Mutations in a minibinder against a Pseudoalteromonas GAF domain-containing protein

The target was a GAF domain-containing protein from Pseudoalteromonas.

Target sequence: MSSNEYHLSYECFLENPLYEQVSLPNRFINELNQTHKRLAILHVLTHWSPFLFNWDRASVVLAQHEGYLNLVSAFGSEAIANEIPLPIDYTLVGRVFKTKKLIICKQLSLSKEQDCRMLAQAGLGTCMDAPIIYQKQCVGTLNVARFSGEFTKQEAIKLFYIADLLGSALHLCKD

Starting binder sequence: MKIEDLKDLSWEELKNKFIIAELFTDLYKNNGYSPDEVLEILLKLLIERYKEYNSHSEEDKKIFKRNIRILKFYALLFSQ

Backbone model:
């Protein structure tokens, strides 16, 4: 039986031939590099994400407290106010954070992770969560979900690439 | 954490969103309560400590509302 999950390590992401083929709008990269405040970075991502990736829901969580990730941005059918803590235990975002691997959950309804089950209850079919890594440390996750359709290998490389850019931008923030 | 330990928590402690999350998780996982029972317990506590606090800034009101949303989110999360 095939696994319900696909995993991609940071090393495999960097060595993948598709890494060299990632193409992002120059204006997105420039705007991301011009911001030095966390909220401004998240606004740049929110503005550009519909143009970067095909998703029905997206979110960012950042590590701010032992045992928890903080949901700092969510976009799509339910935009949630910031600052909701997510437990690292019992969640897919928590496993992505701990393992530093991008994970695709192919069928959310079959997952035992609590965040995946909530997404399935909202009608989403699949998700893909990428670790935000800077200098071998995971600082959060960048997450997308769809009502239907599979995430491809190229899409996994692209999301991981965007997460890597986000890690660099967040590191340079002064707030 | 046991339910009797809740009596020592003040509004200043309950303002912290991570303490709210930790309390919910601990009561749910370590004390055998359902998510709805934990929600009821912690909502009552949060409301009681907020009412006892003698200064309600606009920031405190925002924090109170946010922490209610966190408790409801956790009840849904752990009901999955």
């Amino acid at each position: 039986m095939s696994s319900n999950e696909y995993h991609l390590s940071y090393e495999c992401f960097l060595e993948n031939p598709l890494y060299e083929q990632v193409s992002l709008p120059n204006r997105f990269i420039n705007e991301l590099n011009q911001t030095h405040k966390r909220l401004a970075i998240l606004h740049v991502l929110t503005h550009w994400s519909p143009f970067l990736f095909n998703w029905d829901r997206a979110s960012v969580v950042l590590a701010q407290h032992e045992g928890y990730l903080n949901l700092v941005s969510a976009f799509g059918s339910e935009a949630i106010a910031n600052e909701i803590p997510l437990p690292i235990d019992y969640t897919l975002v928590g496993r992505v954070f701990k393992t530093k691997k991008l994970i695709i959950c192919k069928q959310l309804s079959l997952s035992k992770e609590q965040d995946c089950r909530m997404l399935a209850q909202a009608g989403l079919g699949t998700c893909m969560d990428a670790p935000i890594i800077y200098q071998k440390q995971c600082v959060g996750t960048l997450n997308v979900a769809r009502f239907s359709g599979e995430f491809t290998k190229q899409e996994a490389i692209k999301l991981f690439y965007i997460a890597d850019l986000l890690g660099s931008a967040l590191h340079l923030c002064k707030d | 954490m046991k339910i009797e330990d809740l009596k020592d928590l003040s509004w200043e402690e309950l303002k912290n969103k991570f303490i709210i999350a930790e309390l919910f998780t601990d009561l749910y996982k370590n004390n055998g309560y359902s998510p709805d029972e934990v929600l009821e317990i912690l909502l009552k506590l949060l409301i009681e400590r907020y009412k006892e606090y003698n200064s309600h800034s606009e920031e405190d009101k925002k924090i109170f509302k946010r922490n209610i949303r966190i408790l409801k989110f956790y009840a849904l999360l752990f009901s999955q």

All structures and binding outcomes described here were computed, and none was measured.

1. The first round made L76N in helix 5 of the binder, where the leucine lay against target M118. Predicted affinity was about the same as for the starting design, which remained the template, meaning the best design so far. The asparagine still rested on M118, suggesting that this contact did not require a hydrophobic side chain.

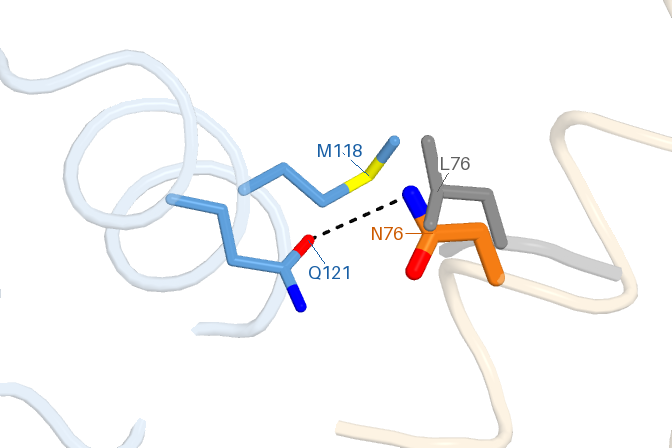
Binder mutation L76N near target M118 and Q121, with the old side chain gray, the new one orange and target residues blue. The close-ups each come from a single predicted structure, whose polar contacts are dashed; the description keeps to bonds found in a majority of the models.

2. E22V and T25I were made together in binder helix 3. E22 had hydrogen-bonded to target H65 and leaned on target Y68, while T25 only grazed Y68. The variant was predicted to bind worse and was set aside. V22 kept the Y68 contact but could not form the hydrogen bond, and I25 reached target Y68 and P87. The lost polar contact may have outweighed the added packing, although this round did not separate the two mutations.

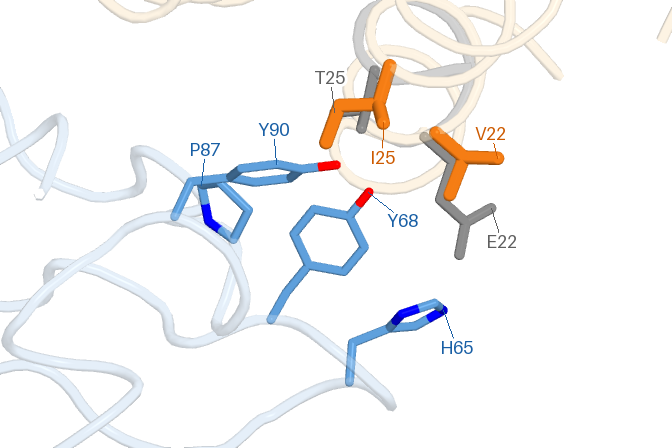
Binder mutations E22V and T25I with target H65, Y68, P87 and Y90.

3. A21F and K29M also changed helix 3, where A21 sat against target Y68 and P85 and K29 lay on target Y90. The predicted effect was strongly negative, and the template was retained. The variant could not be placed on the target with confidence, so its contacts were unknown. A phenyl ring may have crowded the space around the alanine, but K29M could also have contributed.

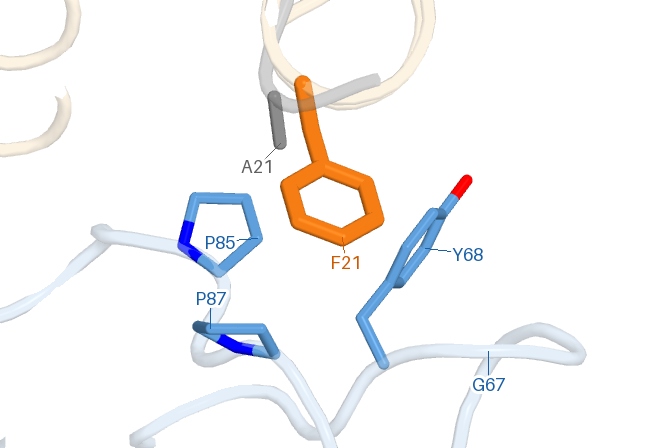
Binder mutation A21F beside target G67, Y68, P85 and P87.

4. L77F replaced a helix 5 leucine that touched target P87, Q114 and M118. The modelled interface improved, and this variant became the template. F77 kept all three partners and added target Y90 and T91, so the larger, flat ring probably filled this patch more completely. Elsewhere, binder F73 gained contact with target I80, binder Y74 stopped packing against target P85, and binder Q80 lost a backbone hydrogen bond to target R117.

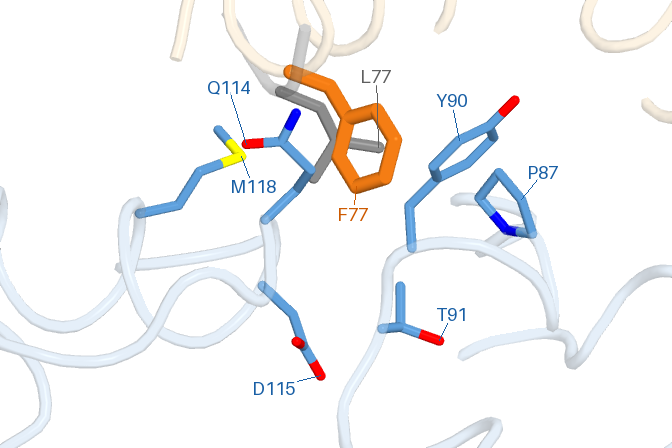
Binder mutation L77F among target P87, Y90, T91, Q114, D115 and M118.

5. F18L in helix 3 was paired with R66Y in helix 5. F18 had nestled against target H65, Y68 and P85, whereas R66 made only marginal contact with target E83. Predicted affinity was far lower than the template's, and neither mutation was kept. No reliable bound arrangement emerged. Losing the aromatic ring, or a positive charge near the acidic E83, could have been responsible.

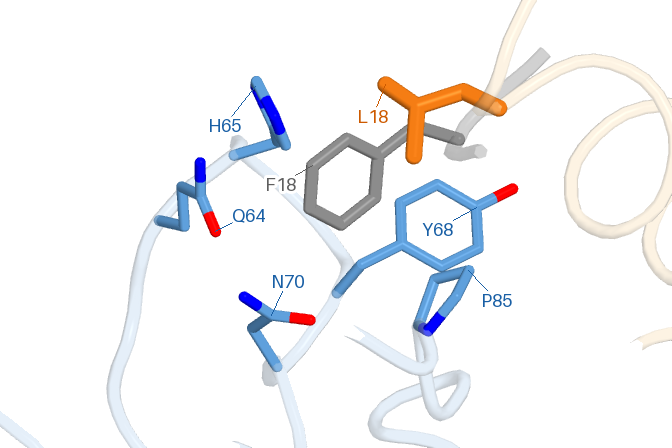
Binder mutation F18L with target Q64, H65, Y68, N70 and P85.

6. F77N put a small polar side chain in place of the ring that spanned target P87, Y90, T91, Q114 and M118. The modelled interface deteriorated, so F77 stayed. N77 retained Q114 and M118 and made a backbone hydrogen bond to target R117, but no longer reached P87, Y90 or T91. Binder Q80 also lost its hydrogen bond to target Q121. New contacts from binder T25 and Y74 to target Y68 apparently could not replace the ring's broad nonpolar coverage.

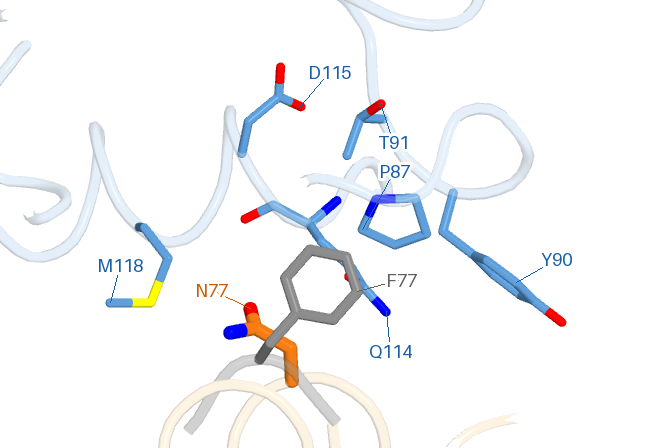
Binder mutation F77N among target P87, Y90, T91, Q114, D115 and M118.

7. K29I exchanged the helix 3 lysine lying on target Y90 for a shorter, branched residue. The predicted effect was roughly neutral, and the template kept its lysine. I29 only brushed Y90, which suggested that neither the charge nor close packing at this position contributed much.

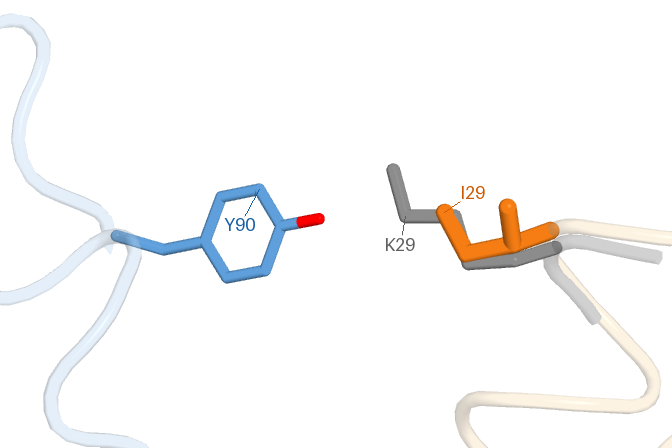
Binder mutation K29I next to target Y90.

8. F73Y added a hydroxyl to a helix 5 ring surrounded by target I80, I84, L86 and M118. This variant was predicted to bind far worse and was dropped. Its position on the target was too uncertain to assign contacts. Since all the ring's partners had been hydrophobic, a plausible explanation was that the hydroxyl found neither room nor a hydrogen-bonding partner among them.

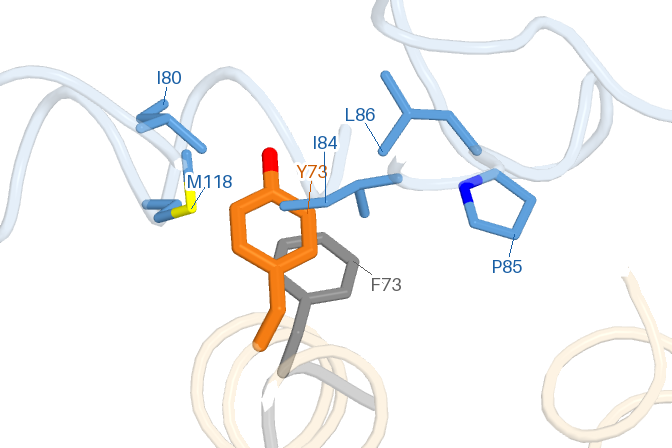
Binder mutation F73Y with target I80, I84, P85, L86 and M118.

9. F18N and A21W altered neighboring turns of helix 3. Both original residues touched target Y68 and P85, and F18 also met target H65. Predicted affinity fell sharply, leaving the template as it was. N18 touched H65 and hydrogen-bonded to Y68, while W21 lay against target G67, Y68 and P87. Neither reached P85, although binder Y74 now packed there, and binder E22 came away from Y68. The bulky indole may have disturbed the seating of the helix, compounding the loss of the F18 ring.

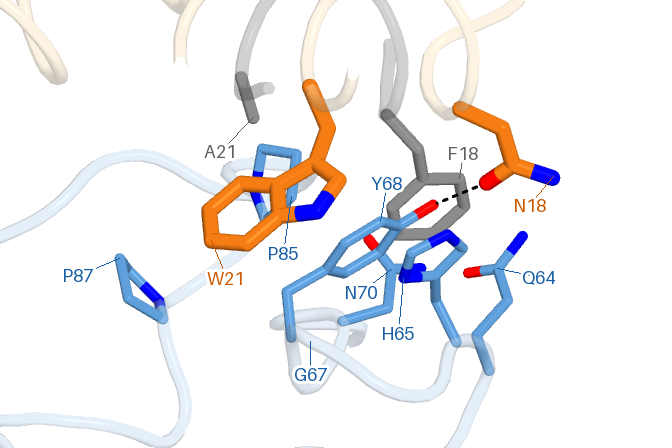
Binder mutations F18N and A21W with target Q64, H65, G67, Y68, N70, P85 and P87.

10. R69K changed a helix 5 arginine that only skimmed target A81, N82 and I84. Predicted binding was essentially unchanged, and the mutation was not carried forward. K69 kept just a faint contact with I84. A swap that preserved the charge at the edge of the interface probably had little to disturb.

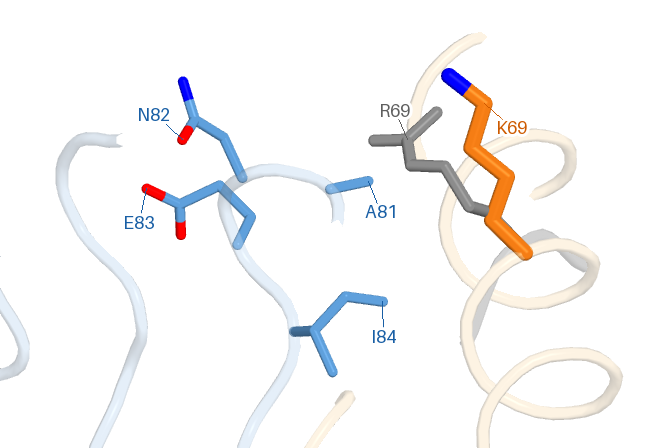
Binder mutation R69K near target A81, N82, E83 and I84.

11. E22L replaced the helix 3 glutamate that hydrogen-bonded to target H65 and rested on target Y68. The predicted effect was negative, and E22 was retained. The leucine had no bond to H65 and scarcely reached Y68. Together with the valine in round 2, this suggested that a nonpolar side chain was a poor substitute for a carboxylate facing the histidine.

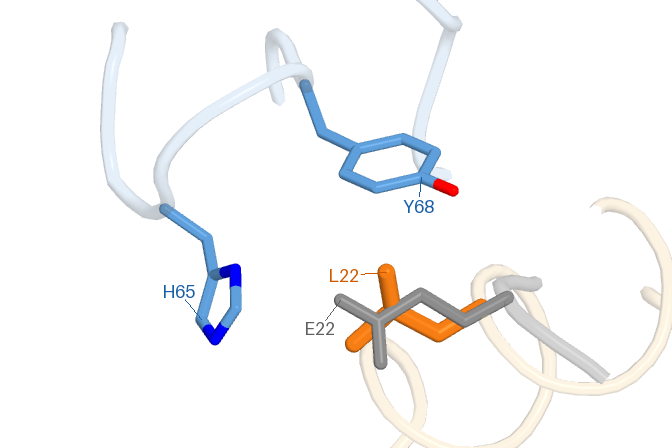
Binder mutation E22L beside target H65 and Y68.

12. A21K and F73V changed both contacting helices at once. A21 had faced target Y68 and P85, and F73 had sat among target I80, I84, L86 and M118. The pair was predicted to bind much worse and was discarded. There was no dependable model of the complex to inspect. A long, charged lysine may have fitted the alanine's space poorly, and valine may have left the hydrophobic pocket underfilled, but their shares could not be separated.

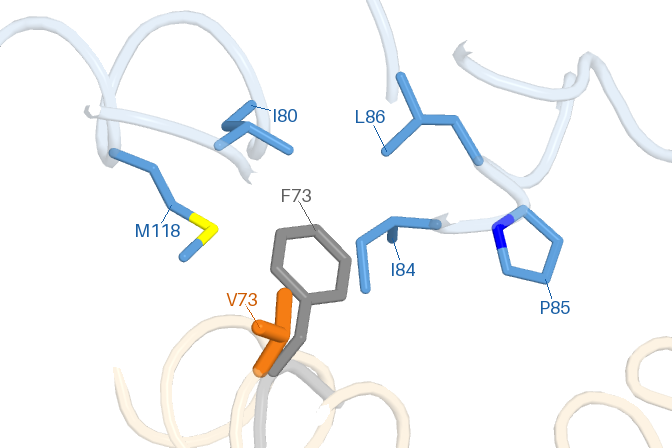
Binder mutation F73V, with the variant laid onto the template's pose, near target I80, I84, P85, L86 and M118.

13. F18V and Y74A each removed an aromatic ring. F18 had contacted target H65, Y68 and P85, while Y74, in helix 5, hydrogen-bonded to the backbone of P85 and lay against target P87. Predicted affinity was much lower, so the template stood. The binder's placement was uncertain here too. Valine has less reach than phenylalanine and alanine has no hydroxyl, so both helices may have lost their hold around P85.

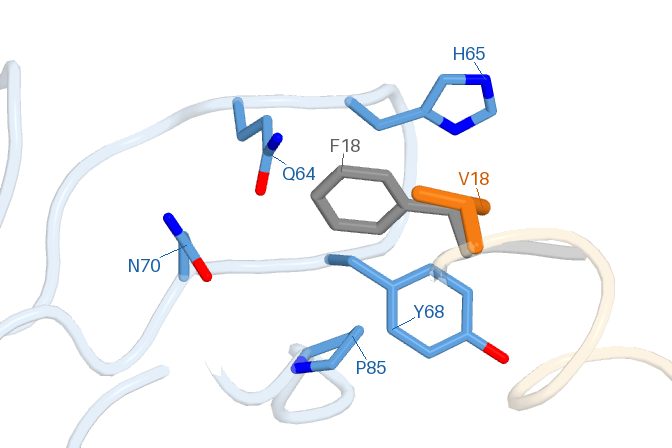
Binder mutation F18V with target Q64, H65, Y68, N70 and P85.

14. F18Q and A21F in effect moved a phenyl ring one turn along helix 3. In the template, both positions met target Y68 and P85, with F18 also touching target H65. The modelled interface deteriorated, and the pair was not adopted. Q18 touched and hydrogen-bonded to H65, and F21 contacted target H65, G67, Y68 and P87. Binder K29 gained a salt bridge to target D89, but binder E22 lost both H65 and Y68. A large residue could evidently be accommodated at position 21 in the model, though seemingly at the expense of the original contacts.

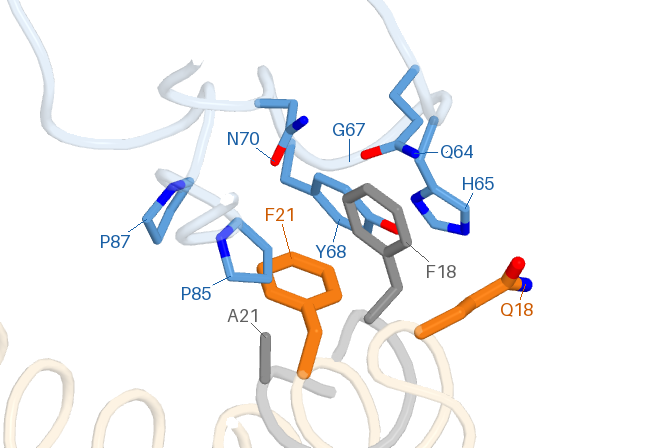
Binder mutations F18Q and A21F with target Q64, H65, G67, Y68, N70, P85 and P87.

15. A21L, made alone, enlarged the small side chain facing target Y68 and P85. The predicted effect was large and negative, and the alanine stayed. L21 touched the same two residues, but binder E22 lost its hydrogen bond to target H65 and its contact with Y68. Binder K17 traded a hydrogen bond to target N70 for one to the backbone of target E83. The extra bulk probably kept the neighboring residues from settling against the target.

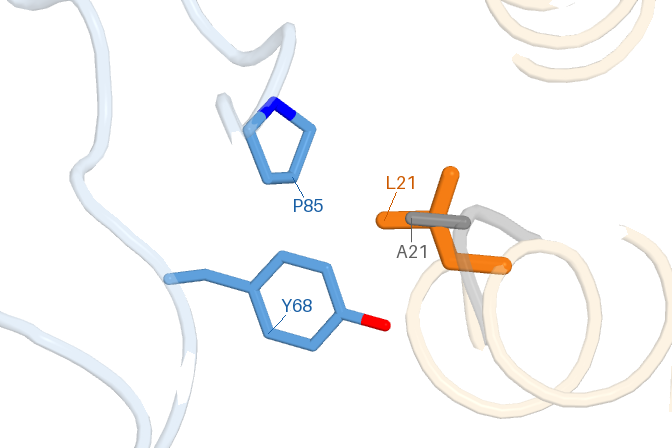
Binder mutation A21L beside target Y68 and P85.

16. F73A was combined with Q80W at the binder's C-terminus. F73 had occupied the pocket of target I80, I84, L86 and M118, and Q80 had touched target Q114, R117 and M118 while hydrogen-bonding to target Q121. The variant was predicted to bind far worse and was not kept. A73 hardly reached even I84, W80 retained only R117 and M118, and binder F77 lost target P87 and T91. Emptying the pocket was a likely cause, although the tryptophan was never tested alone.

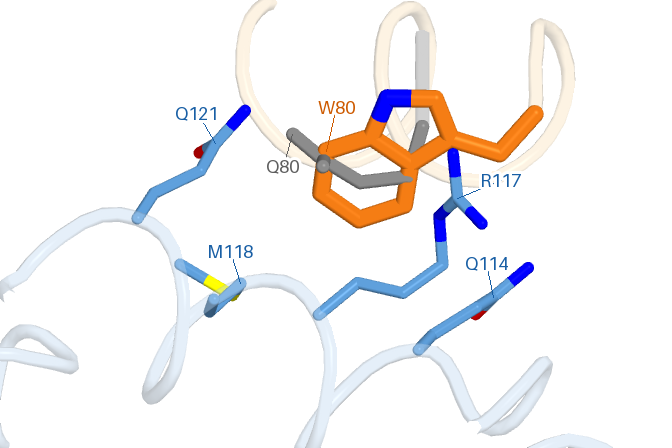
Binder mutation Q80W near target Q114, R117, M118 and Q121.

17. F18N was tested by itself, removing the ring that met target H65, Y68 and P85. Predicted affinity was lower, and the template kept F18. N18 stayed against H65 and hydrogen-bonded to target Q64, but lost Y68 and P85. Binder Y74 regained its packing with P85, and binder Q80 its backbone bond to target R117, apparently without making up for the ring. The penalty was smaller than in round 9, implying that A21W had added to the loss there.

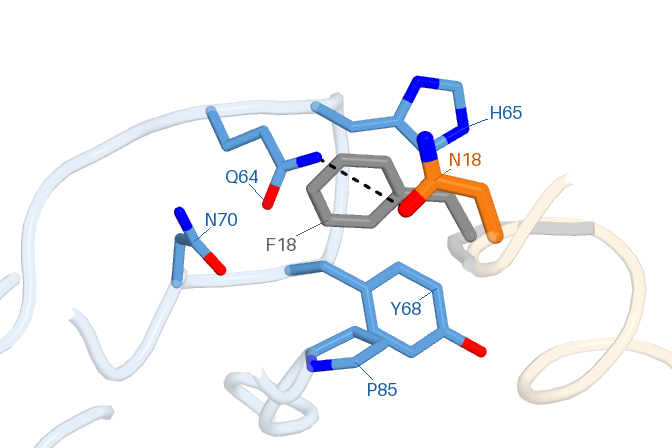
Binder mutation F18N with target Q64, H65, Y68, N70 and P85.

18. I70V in helix 5 was paired with Q80L. I70 had rested on target I84 and P85, while Q80 lay along target Q114, R117 and M118 and hydrogen-bonded to target Q121. Predicted affinity was higher, and both mutations entered the template. V70 kept the same partners, and L80 packed against R117, M118 and Q121 with a backbone hydrogen bond to R117. Further hydrogen bonds involving backbone atoms joined binder K17 to target E83 and binder F77 to Q114. Leucine may have suited the methionine and the nonpolar stems of its neighbors, but neither mutation could be credited alone.

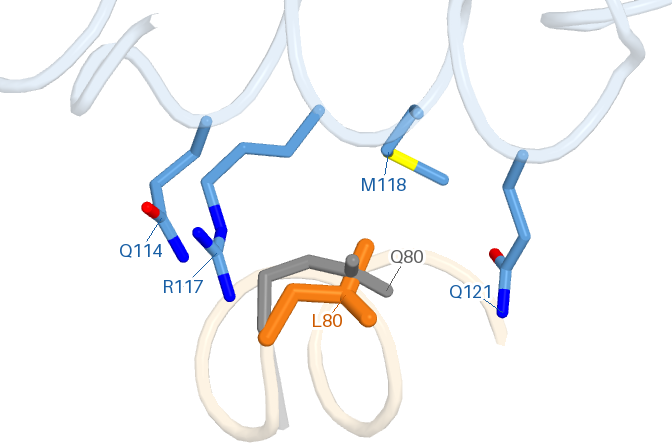
Binder mutation Q80L near target Q114, R117, M118 and Q121.

The best design overall came from round 18 and carried I70V, L77F and Q80L. It was predicted to bind far better than the starting design, and its interface was modelled with confidence.

Final binder sequence: MKIEDLKDLSWEELKNKFIIAELFTDLYKNNGYSPDEVLEILLKLLIERYKEYNSHSEEDKKIFKRNIRVLKFYALFFSL

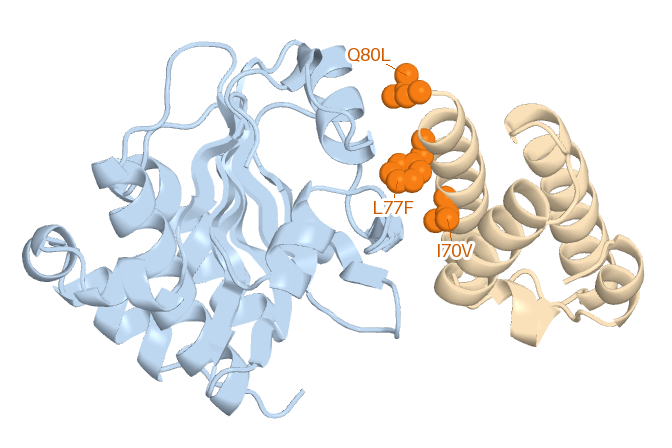
The whole final complex, with the target pale blue, the binder pale orange and the side chains that differ from the start shown as orange spheres.

Taken together, the predictions favored aromatic side chains arranged around the target strand from E83 to P87. On binder helix 5, F73 suited the hydrophobic pocket of target I80, I84, L86 and M118, where even an added hydroxyl was very costly. At binder position 77, phenylalanine did better than leucine or asparagine, probably by reaching target Y90 and T91. Binder Y74 supplied a hydrogen bond to the backbone of target P85, though its value was never isolated. The aliphatic binder residues V70 and L80 were favored as a pair.

On binder helix 3, the predictions favored phenylalanine at 18 and a small alanine at 21 against target Y68, with glutamate at 22 to bond with target H65. Binder K17 formed a salt bridge with target E83 but was never varied. Binder positions 29, 69 and 76 each tolerated the one mutation tried there alone. The changes to avoid, by these predictions, were added bulk at 21, a nonpolar residue at 22, and replacement of the phenylalanines at 18, 73 and 77, even when the substitute offered a new hydrogen bond.